# A nanobody on the helical face of a DUF4129 protein

The surface covered by this nanobody was a mostly helical face of a DUF4129 domain-containing protein from Pseudonocardiaceae, where aromatic and aliphatic side chains lay among arginines and glutamates. Every structure and every change in binding described here was predicted, and none was measured.

Target sequence: MTRAGDPWAVARQARTLNEAHDAVGRLRPPPSGEMPVWLEFYRRSAAVYAEVAETDRGHHHEALYWAGREARMAEEIDSRIRSGARAD

Starting binder: QVQLVESGGGMVQPGGSLRLSCAASGFVYWGGFLSWVRRAPGKGPEWVSDIDVVLGLPYYADSVKGRFTISRDNAKNTLYLQMNSLKPEDTALYYCVKNSYFRRFGGGSWGQGTQVTVSS

Folding the sequences together gives this model.
Amino acid sequence: MTRAGDPWAVARQARTLNEAHDAVGRLRPPPSGEMPVWLEFYRRSAAVYAEVAETDRGHHHEALYWAGREARMAEEIDSRIRSGARAD
Amino acid sequence: QVQLVESGGGMVQPGGSLRLSCAASGFVYWGGFLSWVRRAPGKGPEWVSDIDVVLGLPYYADSVKGRFTISRDNAKNTLYLQMNSLKPEDTALYYCVKNSYFRRFGGGSWGQGTQVTVSS
């Protein structure tokens, strides 16, 4: 049975760091993707890794690295969208 | 076949500097990121820094922020890690890793890495 209605369903169910890496990697937009698509990707992936940090305690610190990393990328994209919207 | 070769490690005193290099023979990375990962004796892997190839933005673990700088030269297919103000806790094998979300490259163990030893 496919999960076509919500592409993030598998990623939200990840319980280990390896499962999160695999699922998030499959959802990564192409390099040509628009900034709002990348923003949504980084926000959602940050949440996936934050949850995995609690369900995969053996990889807790590594999962937190990824959660922070994805969140930082989302913040940067959000900042660029705001700056680009103001590009006079 | 992807081949990542790390170099530039060595022995330095606390406060010293080293520059690590990662040469990517026969490799062109698309839509991903490149990372430096280290393994200290008796510890699991620790992601130190990465650079997102889409945004061109570096990210650093809190433990190295302000001391390490990741950069890359796309023309030379080379990733660098400039390490300043080195501390004994930075002692580790340092690995260059591509596309660490997705493990299809290599599938198993990483290469040899390059040893960094910081001791007085």

Each trial made swaps in the running best, which at first was the starting binder.

## The loops around target W66 and R28

The first trial, S100D/R103G, was predicted to be a large regression from the running best. In the binder's CDR3, S100 had grazed target H21 and W66, while R103 had rested against target N18. The swaps put a carboxylate beside aromatic rings and removed a long cationic side chain. Either could have been costly, but the variant had no reliable placement on the target to show which.

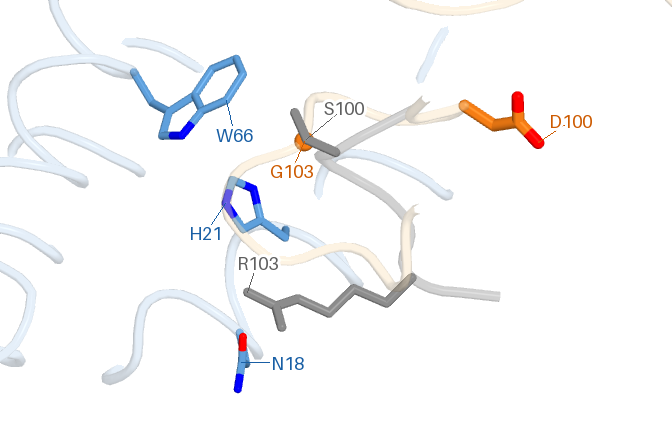
S100D/R103G is overlaid on the earlier pose near target N18, H21 and W66, with old side chains gray, new ones orange and target residues blue. Throughout, dashed lines are the polar contacts of just the one model drawn; the text follows the consensus of the predictions, so the two can differ.

Carrying G31D/G56P, the binder was predicted to bind worse than the running best. The backbone of G31 in CDR1 had hydrogen-bonded to target R28, which D31 only brushed. Binder position 56 made no lasting contact before or after. Elsewhere, binder V54 lost target W38 and binder Y59 lost target G68 and R69, losses that apparently outweighed new packing against target Y65 and G25.

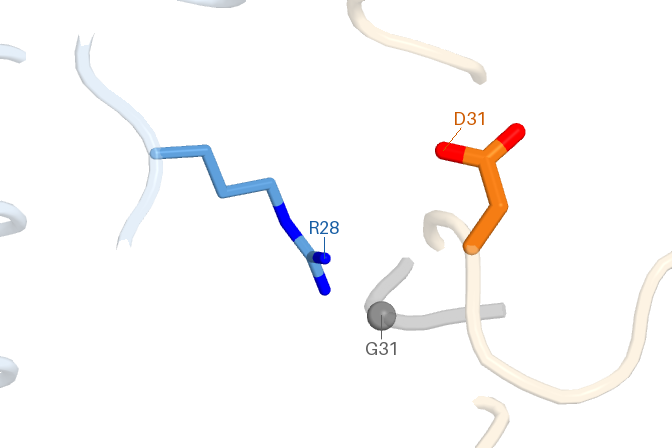
G31D is shown beside target R28, with the old binder overlaid on the new pose.

With Y59M/S100Y, predicted binding deteriorated sharply. The ring of Y59 in CDR2 had lain against target Y65, G68, R69 and R72, a broad surface that a flexible methionine might cover poorly. Tyrosine also needed much more room than the serine at binder position 100. No dependable complex emerged to separate these possibilities.

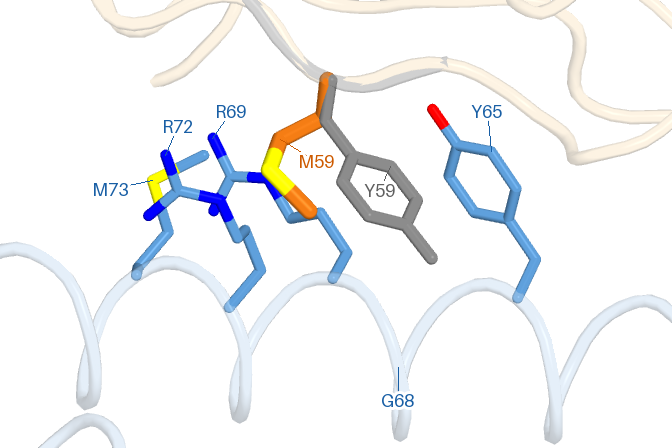
Y59M is overlaid on the earlier pose among target Y65, G68, R69 and R72.

## The charged center and its neighbors

Binding was evaluated for D52P/F102N, which hurt it severely in the prediction. Binder D52 had formed salt bridges with target R28 and R69, hydrogen-bonded to Y42 and touched M73, whereas binder F102 had no regular partner. The variant found no convincing position. Proline, which lacks the charge and constrains the backbone, was the likelier cause.

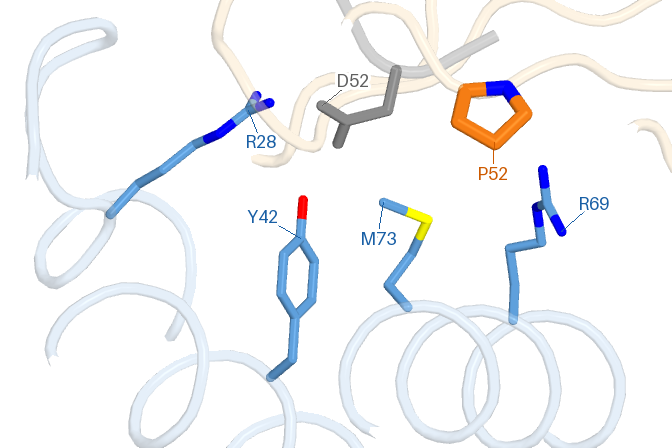
D52P is shown with target R28, Y42, R69 and M73.

D52E/L55F seemed to diminish computed affinity. Binder E52 kept the hydrogen bond to target Y42 but lost both salt bridges. Binder L55 had lain against target M73 and I77; F55 kept I77, exchanged M73 for W38 and made a backbone hydrogen bond to target R80. The binder also shifted, giving up contacts with target E62 and G68. Conserving the charge had not conserved the ion pairs, perhaps because of the longer acid, the larger ring or both.

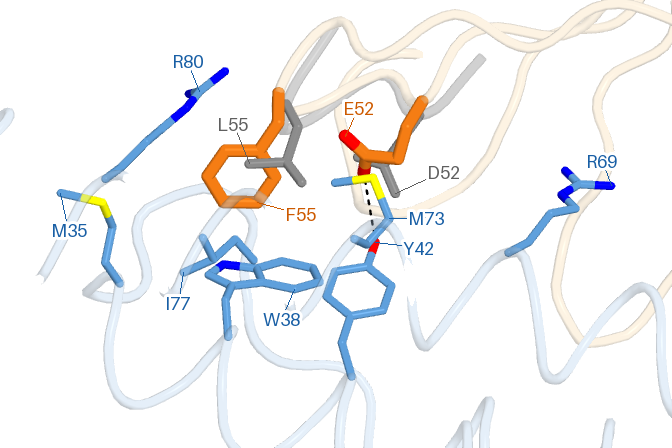
D52E/L55F is shown among target W38, Y42, R69, M73, I77 and R80.

F33T/S35F was modelled as a steep regression from the running best. In CDR1, F33 had leaned on target W66 and R69, and S35 had just reached W66. Moving the aromatic ring from one position to the other left no trustworthy binding arrangement. Threonine may have offered too little nonpolar surface, or the new phenylalanine may have lacked space.

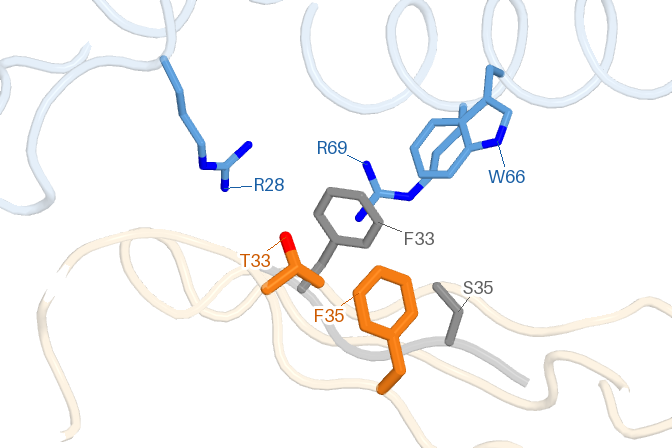
F33T/S35F is shown with target R28, W66 and R69.

Carrying D50W/S100Y, the binder was expected to bind far worse than the running best. Binder D50 had paired with target R69 and hydrogen-bonded to target Y65. A bulky, neutral tryptophan could not supply that salt bridge, and the variant could not be placed with confidence. S100Y had already appeared in an unfavorable pair, however, and may have contributed.

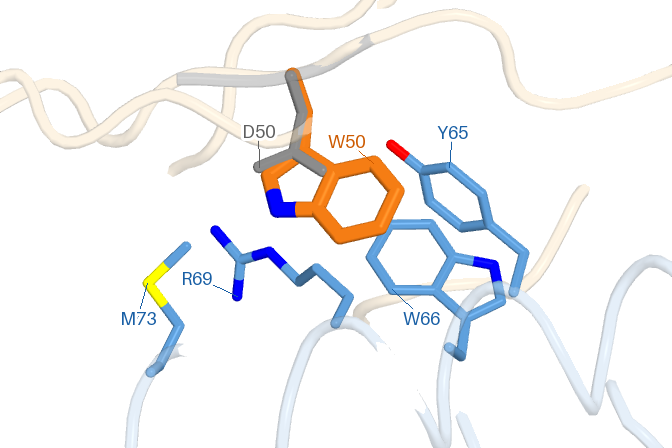
D50W is overlaid on the earlier pose near target Y65, W66 and R69.

## The tyrosines of CDR2 and CDR3

For Y59R/Y101F, computed binding deteriorated greatly, and no clear pose remained. Binder Y101 had nestled among target V24, R28, Y49 and W66 and hydrogen-bonded to target E70. Phenylalanine kept the ring but lacked the hydroxyl suited to such a bond. Arginine at binder position 59 also brought positive charge toward target R69 and R72, where repulsion was plausible.

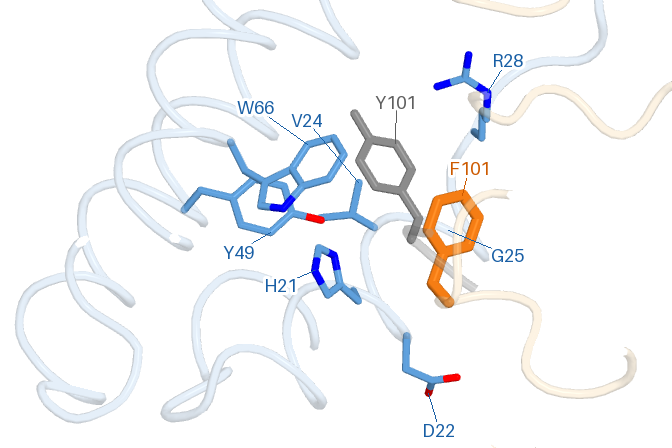
Y101F is overlaid on the earlier pose among target V24, R28, Y49 and W66.

The next evaluation concerned S100F/Y101L, which badly hurt predicted binding. Leucine preserved hydrophobic character at binder position 101, but offered neither a flat ring for target W66 nor a side-chain donor for target E70. The new ring next door evidently did not compensate, and the binder's position became uncertain.

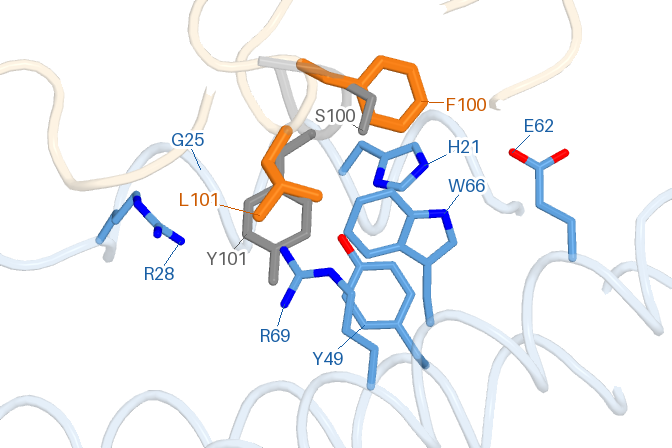
S100F/Y101L is shown with target H21, R28, Y49 and W66.

Y59V/S100H appeared to diminish modelled affinity greatly, again leaving the complex unresolved. Valine was probably too short to span the stretch from target Y65 to R72, while histidine added bulk near target H21 and W66. Methionine, arginine and valine had now all fared poorly at binder position 59. This suggested a need for the ring, although each had come with a second swap.

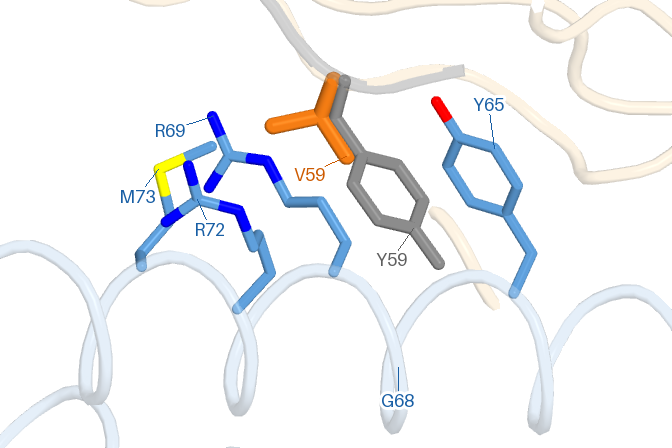
Y59V is overlaid on the earlier pose beside target Y65, G68, R69 and R72.

## CDR2 and the patch around target M73

D52E/V53L was predicted to be a major regression from the running best, with no credible bound arrangement. Binder V53 had made no consistent target contact, so leucine there may have acted through loop shape. Glutamate at binder position 52 had now accompanied two declines, hinting that target R28 and R69 needed the carboxylate at the shorter reach of aspartate.

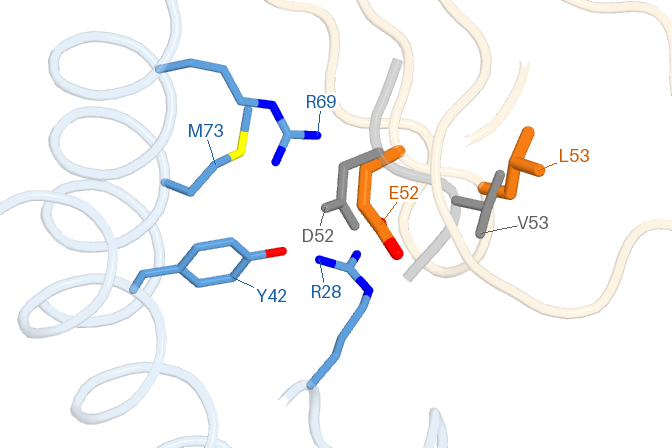
D52E/V53L is overlaid on the earlier pose near target R28, Y42, R69 and M73.

Bearing L57R/Y101N, the binder was computed to bind much worse and settled into no definite pose. Binder L57 had rested on target M73 and E76. Arginine might in principle have paired with E76, but it also brought charge to a partly nonpolar patch. Asparagine at binder position 101 could still form hydrogen bonds, yet was probably too small to fill the tyrosine's site.

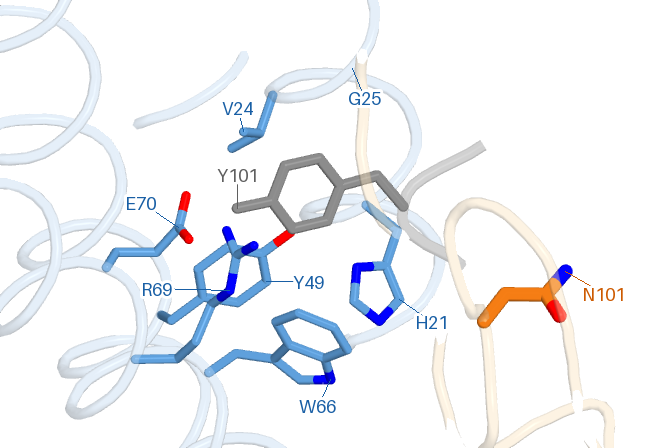
Y101N is overlaid on the earlier pose among target V24, Y49, W66 and E70.

With D52I/L57G, predicted binding fell far below that of the running best. Isoleucine removed the negative charge between target R28 and R69, and glycine removed the side chain that had covered target M73 and E76. Either loss could have explained why the variant had no reliable placement.

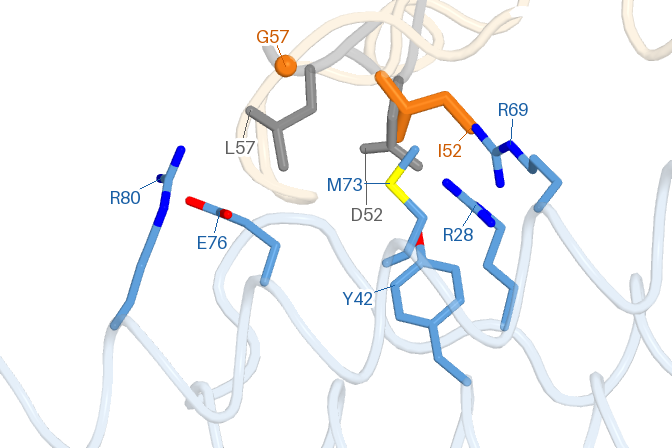
D52I/L57G is overlaid on the earlier pose with target R28, R69, M73 and E76.

Binding was then evaluated for F33I/L55I, which helped it in the prediction, and this variant became the running best. Binder I33 retained the contacts with target W66 and R69, so an aromatic ring was not required there. Binder I55 kept target M73 and I77, added Y42 and E76, and hydrogen-bonded through its backbone to R80. Binder L57 also gained target R72. Fuller packing around the branched isoleucine at position 55 was a plausible explanation, although neither swap was tried alone.

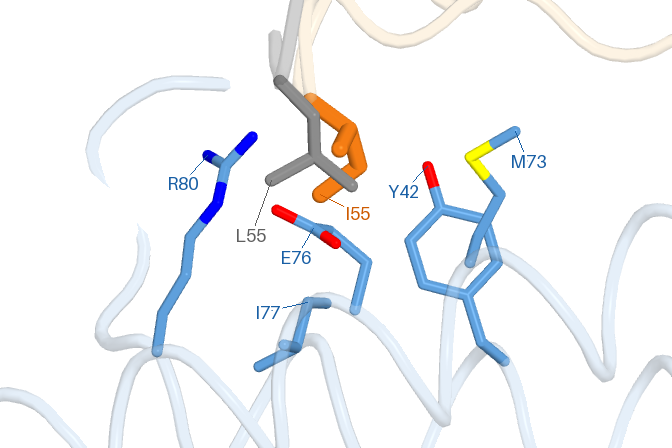
L55I is shown against target Y42, M73, E76, I77 and R80.

## The rim of the interface

R104G/G106Y, added to the binder carrying F33I/L55I, seemed to reduce predicted affinity drastically. Neither CDR3 position had been in sustained contact with the target, yet the variant lacked a dependable pose. The contacts did not explain this result, though relocating a glycine could have altered the loop's shape.

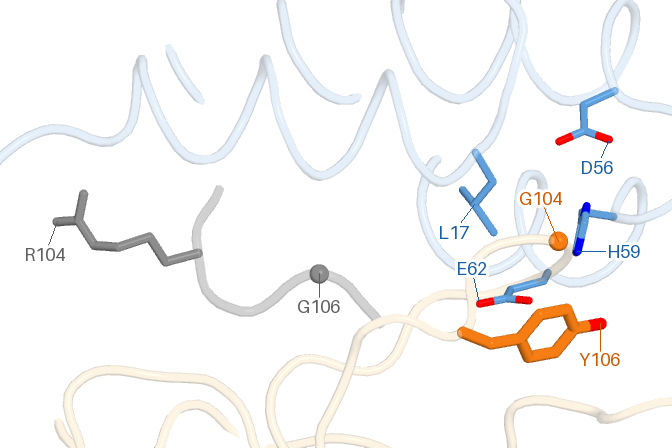
R104G/G106Y is overlaid on the earlier pose near target L17, D56, H59 and E62.

V54A/G106Y brought essentially no predicted change from the running best and was not carried forward. Binder A54 still touched target W38, as valine had, and binder Y106 picked up a contact with target N18. Both side chains were thus tolerated in this combination, without evident net benefit.

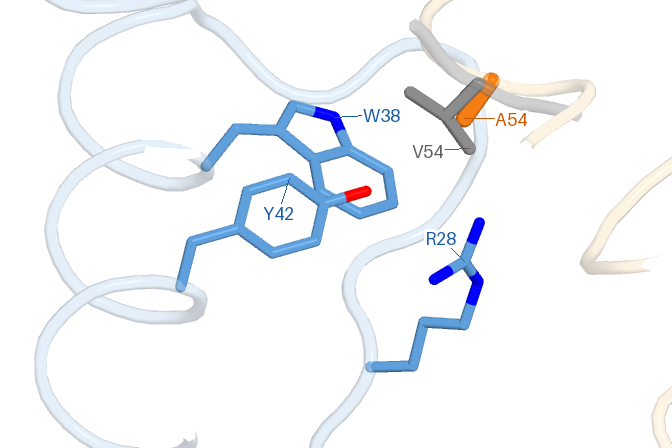
V54A is shown with target R28, W38 and Y42.

Carrying P58I/G106Y, the binder was expected to bind far worse than the running best, and its position could not be established. Binder P58 had only skimmed target M73. Because G106Y had just been tolerated, suspicion fell on the loss of proline, which may have held binder L57 and Y59 in place. This remained an inference, since G106Y had also fared poorly with R104G.

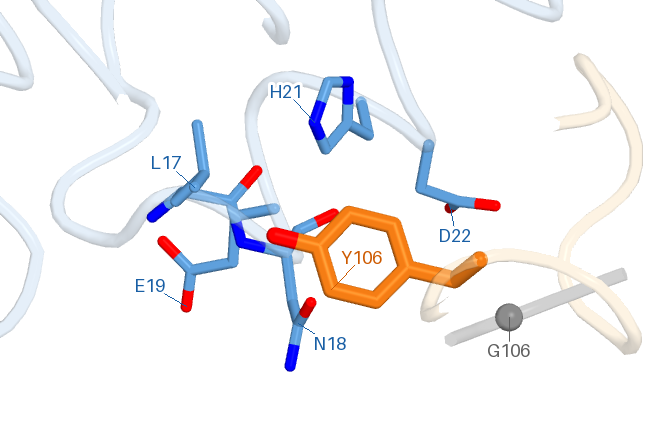
G106Y is overlaid on the earlier pose near target L17, N18, H21 and D22.

With G31D/R104G, predicted binding improved relative to the running best, and both swaps were kept. Binder G31 by then only brushed target R28, and D31 had no persistent partner. Binder G104 came lightly against target D22, where R104 had made no regular contact, and binder I33 lost target R69. These changes did not account for the gain. Both swaps made the binder more negative, which might have suited an arginine-rich site, but each had earlier appeared in an unfavorable pair, so context probably mattered.

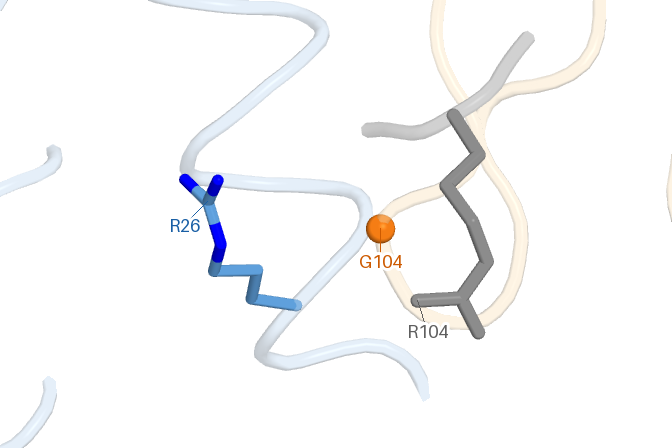
R104G is shown near target R26, with the old binder overlaid on the new pose.

## The interface as a whole

The best design overall carried G31D/F33I/L55I/R104G. It was predicted to bind far better than the starting binder, and its interface was modelled with confidence.

Final binder: QVQLVESGGGMVQPGGSLRLSCAASGFVYWDGILSWVRRAPGKGPEWVSDIDVVIGLPYYADSVKGRFTISRDNAKNTLYLQMNSLKPEDTALYYCVKNSYFRGFGGGSWGQGTQVTVSS

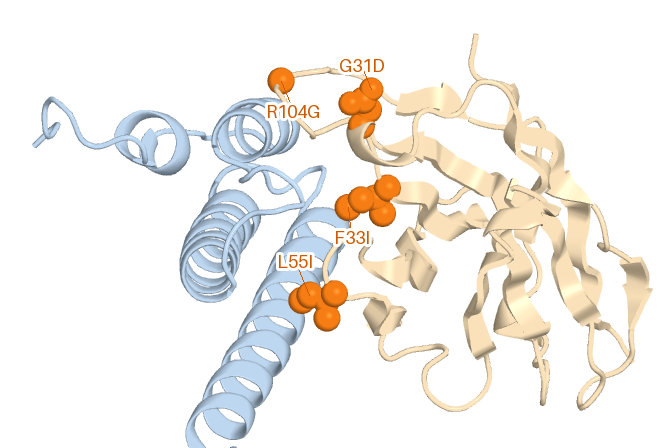
The final complex is shown with the target pale blue, the binder pale orange and the side chains of G31D/F33I/L55I/R104G as orange spheres.

The predictions favored a binder with short acids at the center: D50 paired with target R69, and D52 bridging target R28 and R69. They also favored keeping the binder's flanking tyrosines, Y59 along the target helix from Y65 to R72, and Y101 against target W66 with hydrogen bonds to R28 and E70. Aliphatic side chains suited the surrounding surface, with binder I33 on target W66 and binder I55 and L57 around target M73. Valine or alanine at binder position 54 could meet target W38, and the pairing of binder D31 with G104 was favored at the rim.

The predictions argued against lengthening D52, neutralizing either central aspartate, replacing either tyrosine, exchanging L57 for arginine or glycine, removing P58, or putting larger side chains at S35 or S100 of the binder. Because every swap came with another, these cautions were firmest where different replacements repeatedly fared poorly, at binder D52, Y59, S100 and Y101.